A binder for this site on a histidine phosphatase family protein from Bacillales faces a mixed chemical problem: strand edges present backbone groups that need hydrogen-bond partners, while the surrounding helices and loops intersperse hydrophobic side chains with charged ones. All structures and effects described here came from computation and scoring of the interface, with no experimental measurement.

Target sequence: MSENDLIVVSPTRRTLQTAFIWSNDIQCEKIISPMVSPRLFPQKTEGHTLPCDEIMGIEKIGNEFSTFILDQHSPTDLWTKGINTMPDQEFRILVERLLSCCKQRSKDKVYIVSHDGTITSYRQLISNLSFSREDFLIEGGWVNVQY

Starting 74-residue minibinder: SINGELVIMVSAKAAEIFWEALEEFYENPSVELAKALIQRIEKEYKSLNPAAKELIERQYRKYMKRLKEFIEEN

Predicted structure:
């Protein structure tokens, strides 16, 4: 990881702490985006958010993670609603927009620090392959994807 | 279209535990607490899966060194 990289992190305490610990020594751009917040996999139209997957309030984030920048391009309502039960067609549009913005930034690598369900959803969309919960990455796991 | 490289990472609960332990120390540092935290953090680190260990290894080494140095200086 270098200064020419980008970090996009979910606005939950656990993911923010992971991104901070991992990247503390590196002066790269660090953006918090609800587009990578918790999402149920397989997709469900209804479901409950676990306490550990709660999106932190913007004011609390600013106080505790001031070196991270809030994503200015995310729809405002996502900071409260998130993407947990968002319909697949709407989610695809969001993902395509986020990835296109990342490509246009001309960074060496983009790091998404997120959750097992959300990551599996991204992997499925990017690869056009069918995934299941058996494909979930373990805690602290990662995968490199061409997008 | 422009192709790019994307690294997608699952957060680690160990970062949360590690962060909370260090915050506790920095608010009220003492030799007794430093010794207890070294033992607790080593135990937690050793129990991590390999991916989680790799994710936090650099910061683990840095803060363990700092705790040990604190003990030697006090």
């Amino acid at each position: 990881m270098s200064e020419n990289d980008l970090i996009v992190v979910s606005p939950t305490r656990r993911t923010l702490q992971t991104a901070f610990i991992w990247s503390n020594d590196i002066q790269c751009e660090k953006i918090i985006s609800p587009m990578v917040s918790p999402r149920l996999f397989p997709q469900k139209t209804e479901g409950h958010t676990l306490p550990c997957d709660e999106i932190m309030g913007i004011e609390k984030i600013g106080n505790e993670f001031s070196t991270f920048i809030l994503d200015q391009h995310s729809p405002t309502d996502l900071w409260t609603k998130g993407i947990n039960t968002m319909p697949d067609q709407e989610f695809r549009i969001l993902v395509e927009r986020l990835l296109s913005c990342c490509k246009q930034r001309s960074k060496d690598k983009v790091y998404i620090v997120s959750h097992d369900g959300t990551i599996t959803s991204y992997r499925q969309l990017i690869s056009n392959l069918s995934f299941s919960r058996e494909d979930f990455l373990i805690e602290g796991g990662w995968v490199n994807v061409q997008y | 279209s422009i192709n790019g490289e994307l690294v997608i990472m699952v957060s680690a609960k160990a970062a949360e535990i590690f962060w909370e332990a260090l915050e506790e120390f920095y608010e009220n540092p003492s030799v007794e607490l430093a010794k207890a935290l070294i033992q607790r953090i080593e135990k937690e680190y050793k129990s991590l899966n390999p991916a989680a260990k790799e994710l936090i290894e650099r910061q683990y080494r840095k803060y363990m060194k700092r705790l040990k140095e604190f003990i030697e200086e006090n």

In the starting model, the binder's first strand lay between target residues 110–114 and 140–147, pairing with both, and its first and third helices met the target helix bearing T18, I21 and W22. Each round altered the running best, initially this design, and swapped positions always refer to the binder.

Round 1 swapped A to G at position 52, in the third helix, and was inferior by the score. A52 had only grazed target E139 and G140, yet the variant could not be placed reliably. Glycine's flexibility may have weakened the helix.

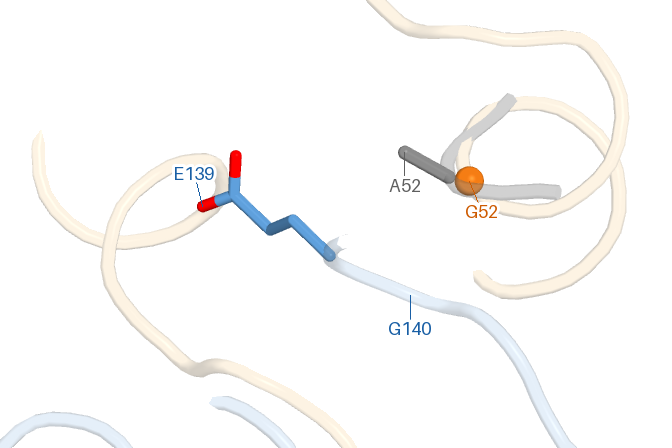
A to G at position 52, overlaid on the earlier pose near target E139 and G140, with the old side chain gray, the new one orange and target residues blue. The close-ups each come from a single predicted structure, whose polar contacts are dashed; a bond that most other predictions lack is treated as absent in the text.

In round 2, G to D at position 4, in the loop preceding the strand, was predicted to be damaging. G4 had formed a backbone hydrogen bond with target Y147, and with aspartate the binding mode became uncertain. The loop may need a conformation that glycine adopts more readily.

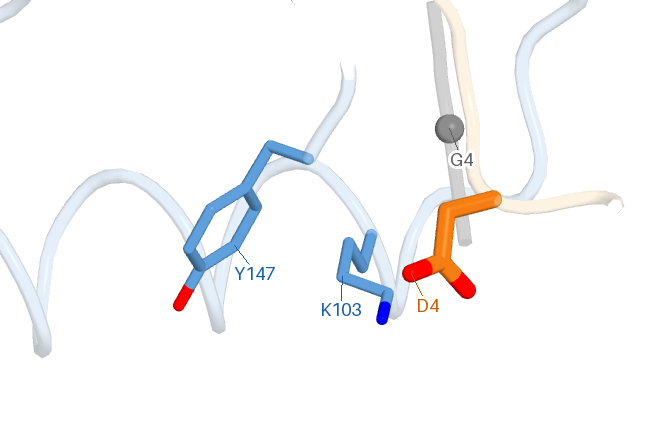
G to D at position 4, with target K103 and Y147.

Round 3 combined L to W at position 6, E to D at position 16 and N to W at position 49, and predicted binding was weaker. Binder L6 had rested against target V110, I112, V145 and Y147, binder E16 against target Q17, and binder N49 against target I138. No dependable complex emerged, and no single swap could be blamed.

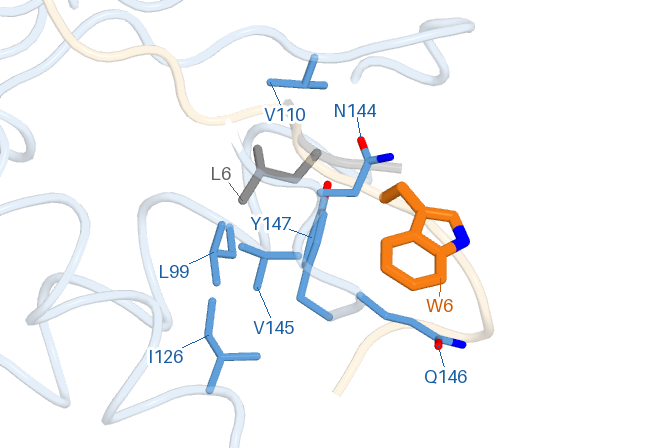
L to W at position 6, with target V110, V145 and Y147.

The swap of S to P at position 11, just beyond the strand, was expected to hurt in round 4. S11 had contacted target R14 and T15 and shared a backbone hydrogen bond with S114. Proline lacks an amide hydrogen and restricts the backbone, either of which might explain why no clear pose was found.

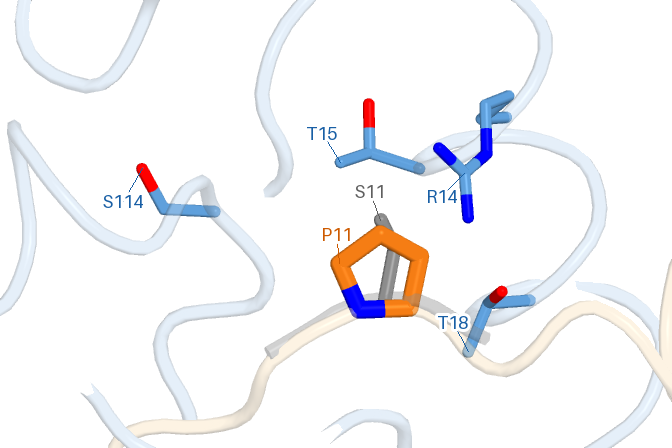
S to P at position 11, with target R14, T15 and S114.

Round 5, E to R at position 5 in the strand, was predicted to impair binding. E5 had formed a salt bridge with target K109 and a hydrogen bond to N144. The variant's placement was unreliable, plausibly because arginine would repel that lysine.

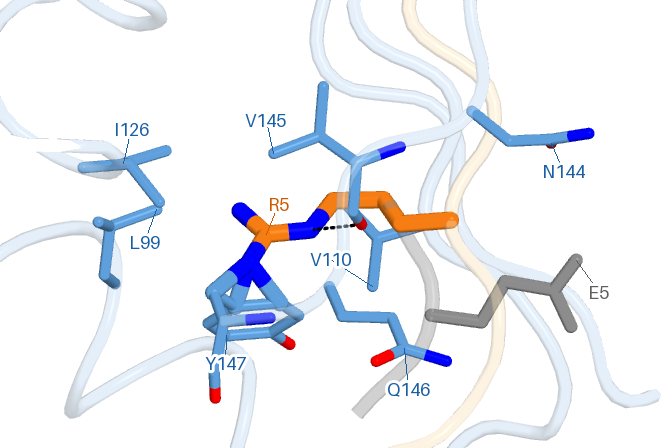
E to R at position 5, with target V110, N144 and Y147.

With N to Y at position 49, round 6 was inferior by the score. This loop asparagine had touched target I138 and hydrogen-bonded to the backbone of E139. An aromatic ring probably could not reproduce that short polar link, although the model was too uncertain to show this.

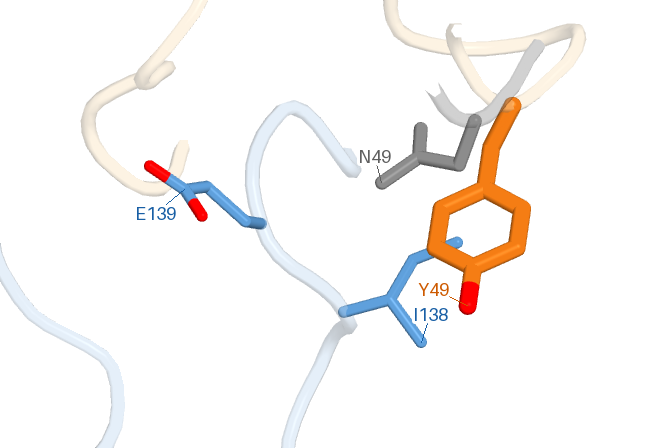
N to Y at position 49, with target I138 and E139.

In round 7, A to L at position 12 was predicted to be tolerated, scoring about the same. The loop kept its backbone hydrogen bond to target T18, and leucine added contact with E139 and G140, while binder I2 lost target K103. With no net gain, the starting design remained the running best.

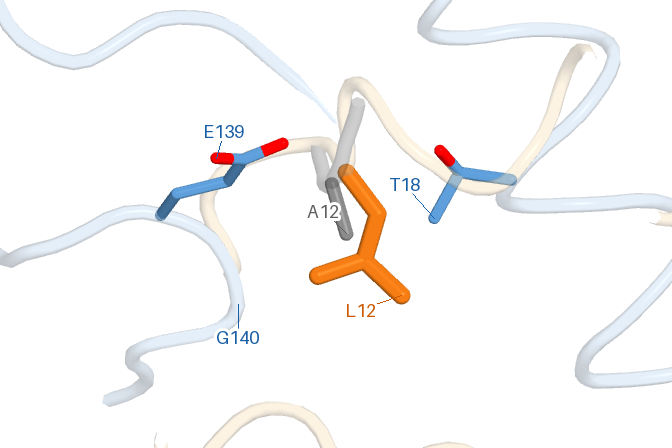
A to L at position 12, with target T18, E139 and G140.

Round 8 brought together E to D at position 5, A to N at position 14 and L to I at position 55, and was expected to hurt. Binder A14 had scarcely reached target E139, whereas binder L55 had leaned on target T18 and W22. The complex was poorly defined; a shorter acid at position 5 or less helix-friendly residues at 14 and 55 could each have contributed.

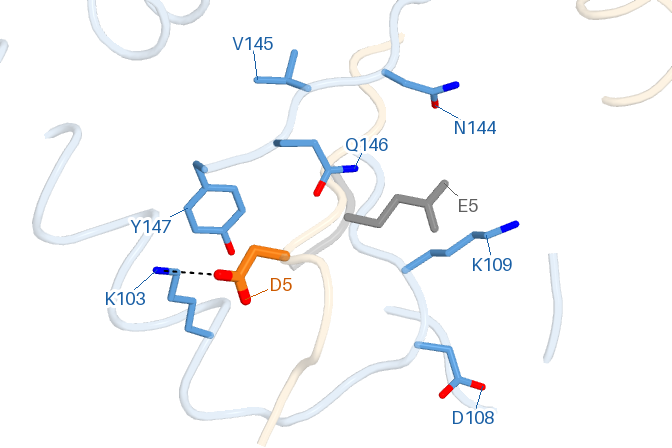
E to D at position 5, with target K109 and N144.

Predicted binding was weaker in round 9, after M to L at position 9, E to P at position 16 and A to V at position 51. Binder M9 had lain against target W22 and W142, and binder A51 against target I138. No convincing pose resulted. Proline in the first helix was a plausible cause, but was not tested alone.

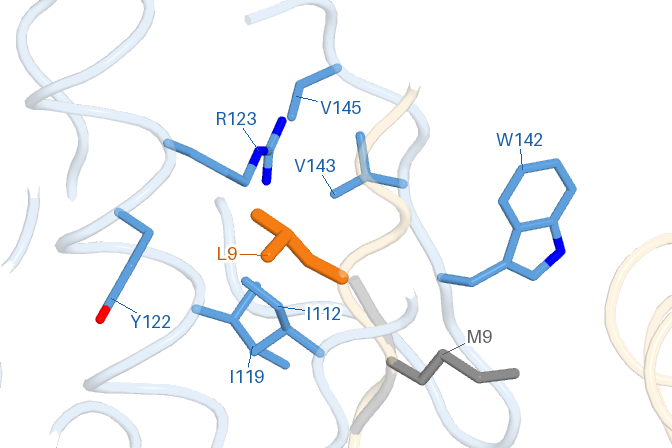
M to L at position 9, with target I112, I119 and W142.

Round 10 joined I to M at position 8, W to Y at position 19 and A to S at position 51, and was far superior by the score. In the strand, I8 had packed only against target I119; the longer, flexible methionine also reached I112, Y122, R123, V143 and V145. Binder Y19 kept the tryptophan's contacts with target Q17, F20 and F65 and added I21, while binder S51 left target I138 to brush residues 140–142. Fuller hydrophobic packing may have mattered, but credit could not be divided. All three swaps entered the running best.

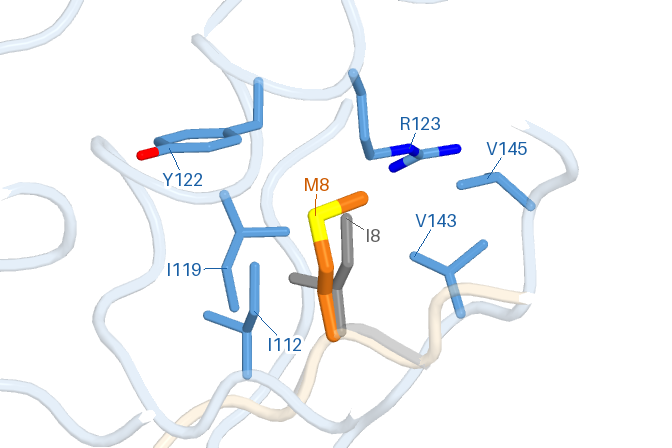
I to M at position 8, with target I112, I119, Y122 and V143.

In round 11, S to M at position 51 was predicted to be neutral. Methionine settled against target G141 and W142, which serine had only brushed, but binder S11 and L55 lost target T18. These changes may have offset each other, and serine stayed.

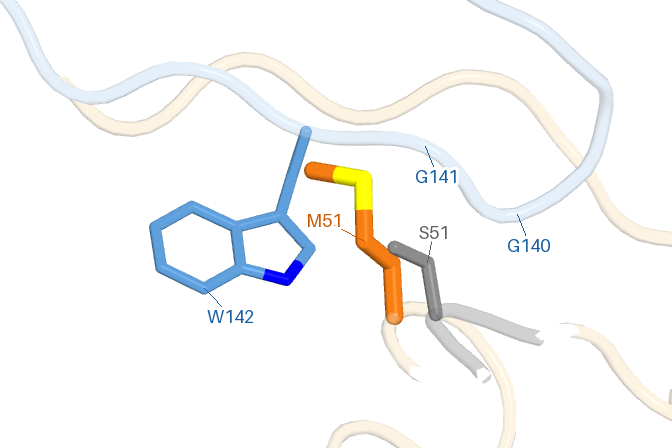
S to M at position 51, with target G140, G141 and W142.

The swap in round 12, R to Q at position 58 in the third helix, was predicted to impair binding. R58 had formed a salt bridge with target D25 and a hydrogen bond to the backbone of W22; the shorter, neutral glutamine made no lasting contact. Binder K62 paired with target D25 instead, apparently without making up the loss.

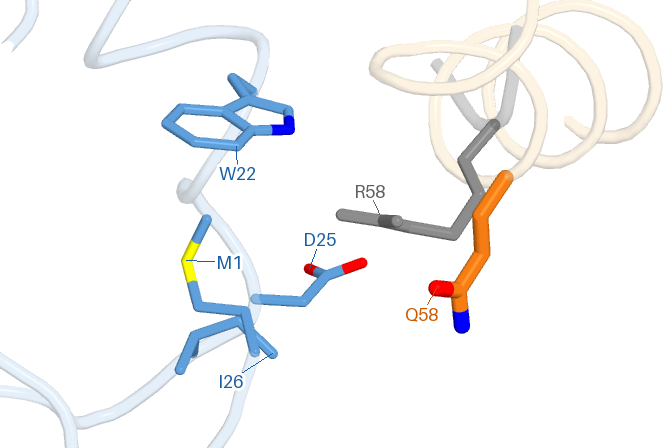
R to Q at position 58, with target W22 and D25.

Round 13 tested N to W at position 49 alone, and it was predicted to be damaging. Tryptophan retained contact with target I138 but lost the hydrogen bond to the E139 backbone. Together with the tyrosine result, this suggested that a small polar group suited the loop better than aromatic bulk.

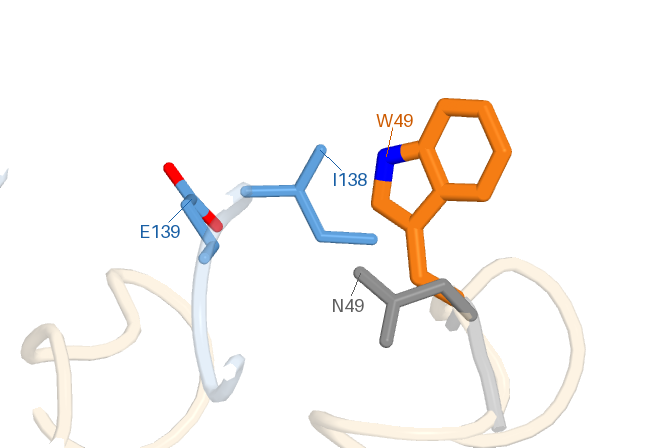
N to W at position 49, with target I138 and E139.

In round 14, V to P at position 10, at the strand's end, made predicted binding far stronger. Proline kept contact with target I119 and L137 but gave up valine's contacts with D116, I138 and E139 and its backbone hydrogen bonds with G140 and G141. Elsewhere, binder A14 gained a backbone hydrogen bond to target E139, and binder E23 a salt bridge with target R13. The local losses could not explain the gain, but the rigid ring may have set the following helix in a better position. This variant became the running best.

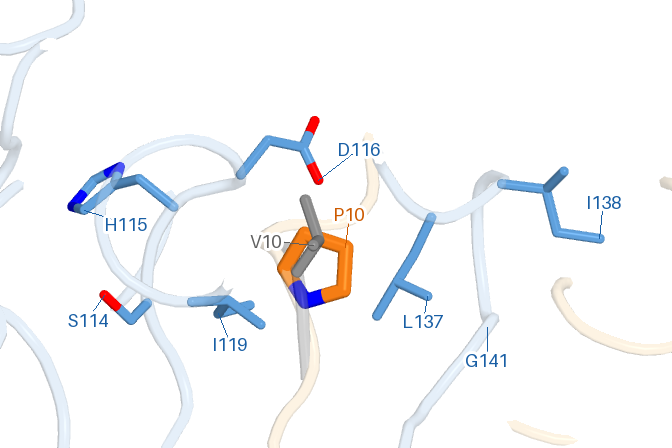
V to P at position 10, with target D116, I119, L137 and G141.

Round 15 combined E to Q at position 5, K to M at position 13 and A to G at position 15, and was far inferior by the score. Binder E5 had hydrogen-bonded to target N144, the backbone of binder K13 to target E139, and binder A15 had nestled against target T18 and I21. The variant lacked a trustworthy pose; glycine could have cost both packing and helix stability, but the effects were inseparable.

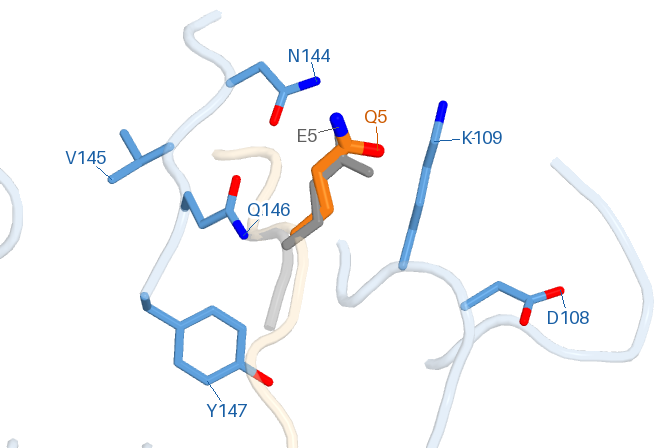
E to Q at position 5, with target K109 and N144.

The swap of L to D at position 6 was expected to hurt severely in round 16. Leucine had sat among target L99, V110, I112, V145 and Y147. Burying a carboxylate in such nonpolar surroundings is costly, which probably explained the absence of a well-defined complex.

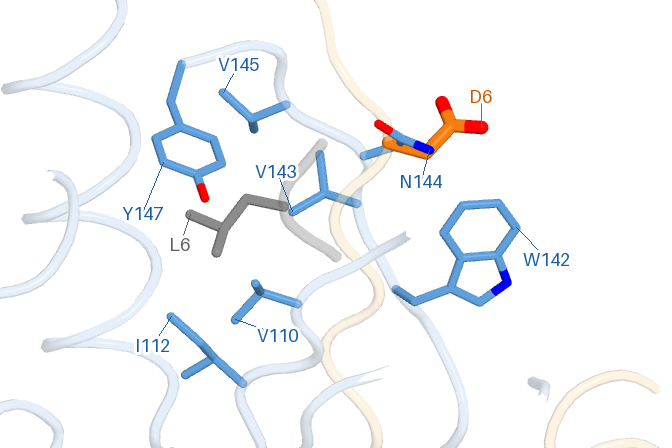
L to D at position 6, overlaid on the earlier pose, with target V110, I112, V145 and Y147.

In round 17, V to L at position 7 was predicted to be advantageous. Leucine preserved the backbone hydrogen bonds with target V110 and I112 and the packing against Y111 and W142, and also reached K109 and N144. Its extra length apparently covered this face of the sheet more fully, and it was carried into the running best.

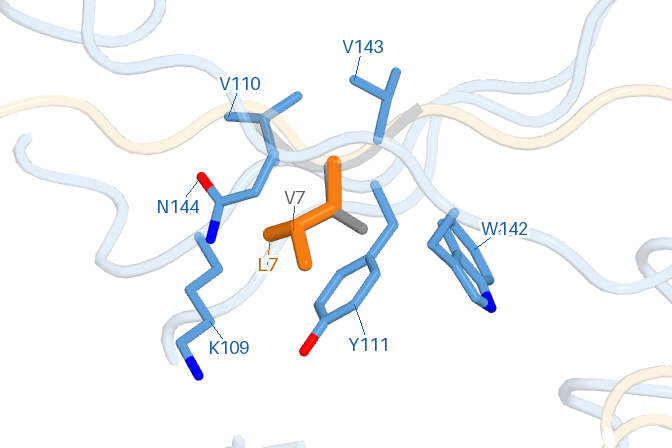
V to L at position 7, with target K109, Y111, W142 and N144.

With L to R at position 6, round 18 gave far weaker predicted binding. The strand appeared to slip by one residue: arginine took over position 7's contacts with target V110, I112, Y111 and W142, binder E5 paired with target V145, and binder G4 lost target Y147. As with aspartate, the hydrophobic pocket seemed unable to accommodate a charge.

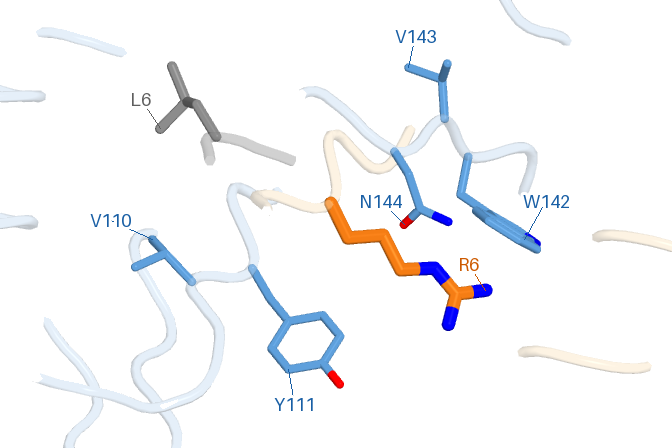
L to R at position 6, with the old binder overlaid on the new pose, near target V110, Y111 and W142.

The best design overall came from round 17 and carried L7, M8, P10, Y19 and S51. It was far superior to the start by the score, and its interface was modelled with confidence.

Final sequence: SINGELLMMPSAKAAEIFYEALEEFYENPSVELAKALIQRIEKEYKSLNPSAKELIERQYRKYMKRLKEFIEEN

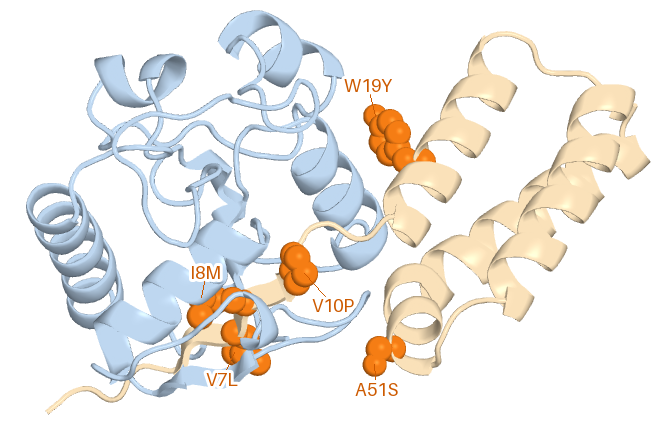
The whole final complex, with the target pale blue, the binder pale orange and side chains that differ from the start as orange spheres.

Overall, the predictions favored a binder strand paired with both target edges, with hydrophobic side chains at positions 6–9: leucine at 6 against target V110, I112 and Y147, leucine at 7 against Y111 and W142, and methionines at 8 and 9, though neither methionine was tested alone. They favored proline at 10, glycine at 4, glutamate at 5 and serine at 11. Beyond the strand, the preferred design placed binder A15, F18, Y19 and L55 against the target's I21 and W22 patch, with asparagine at 49 bonding to the target E139 backbone and arginine at 58 pairing with target D25. Extra bulk at 12 or 51 brought no predicted benefit. The changes to avoid, by these predictions, were a charge at 6, aspartate at 4, arginine at 5, proline at 11, aromatic rings at 49, glycine at 52 and glutamine at 58.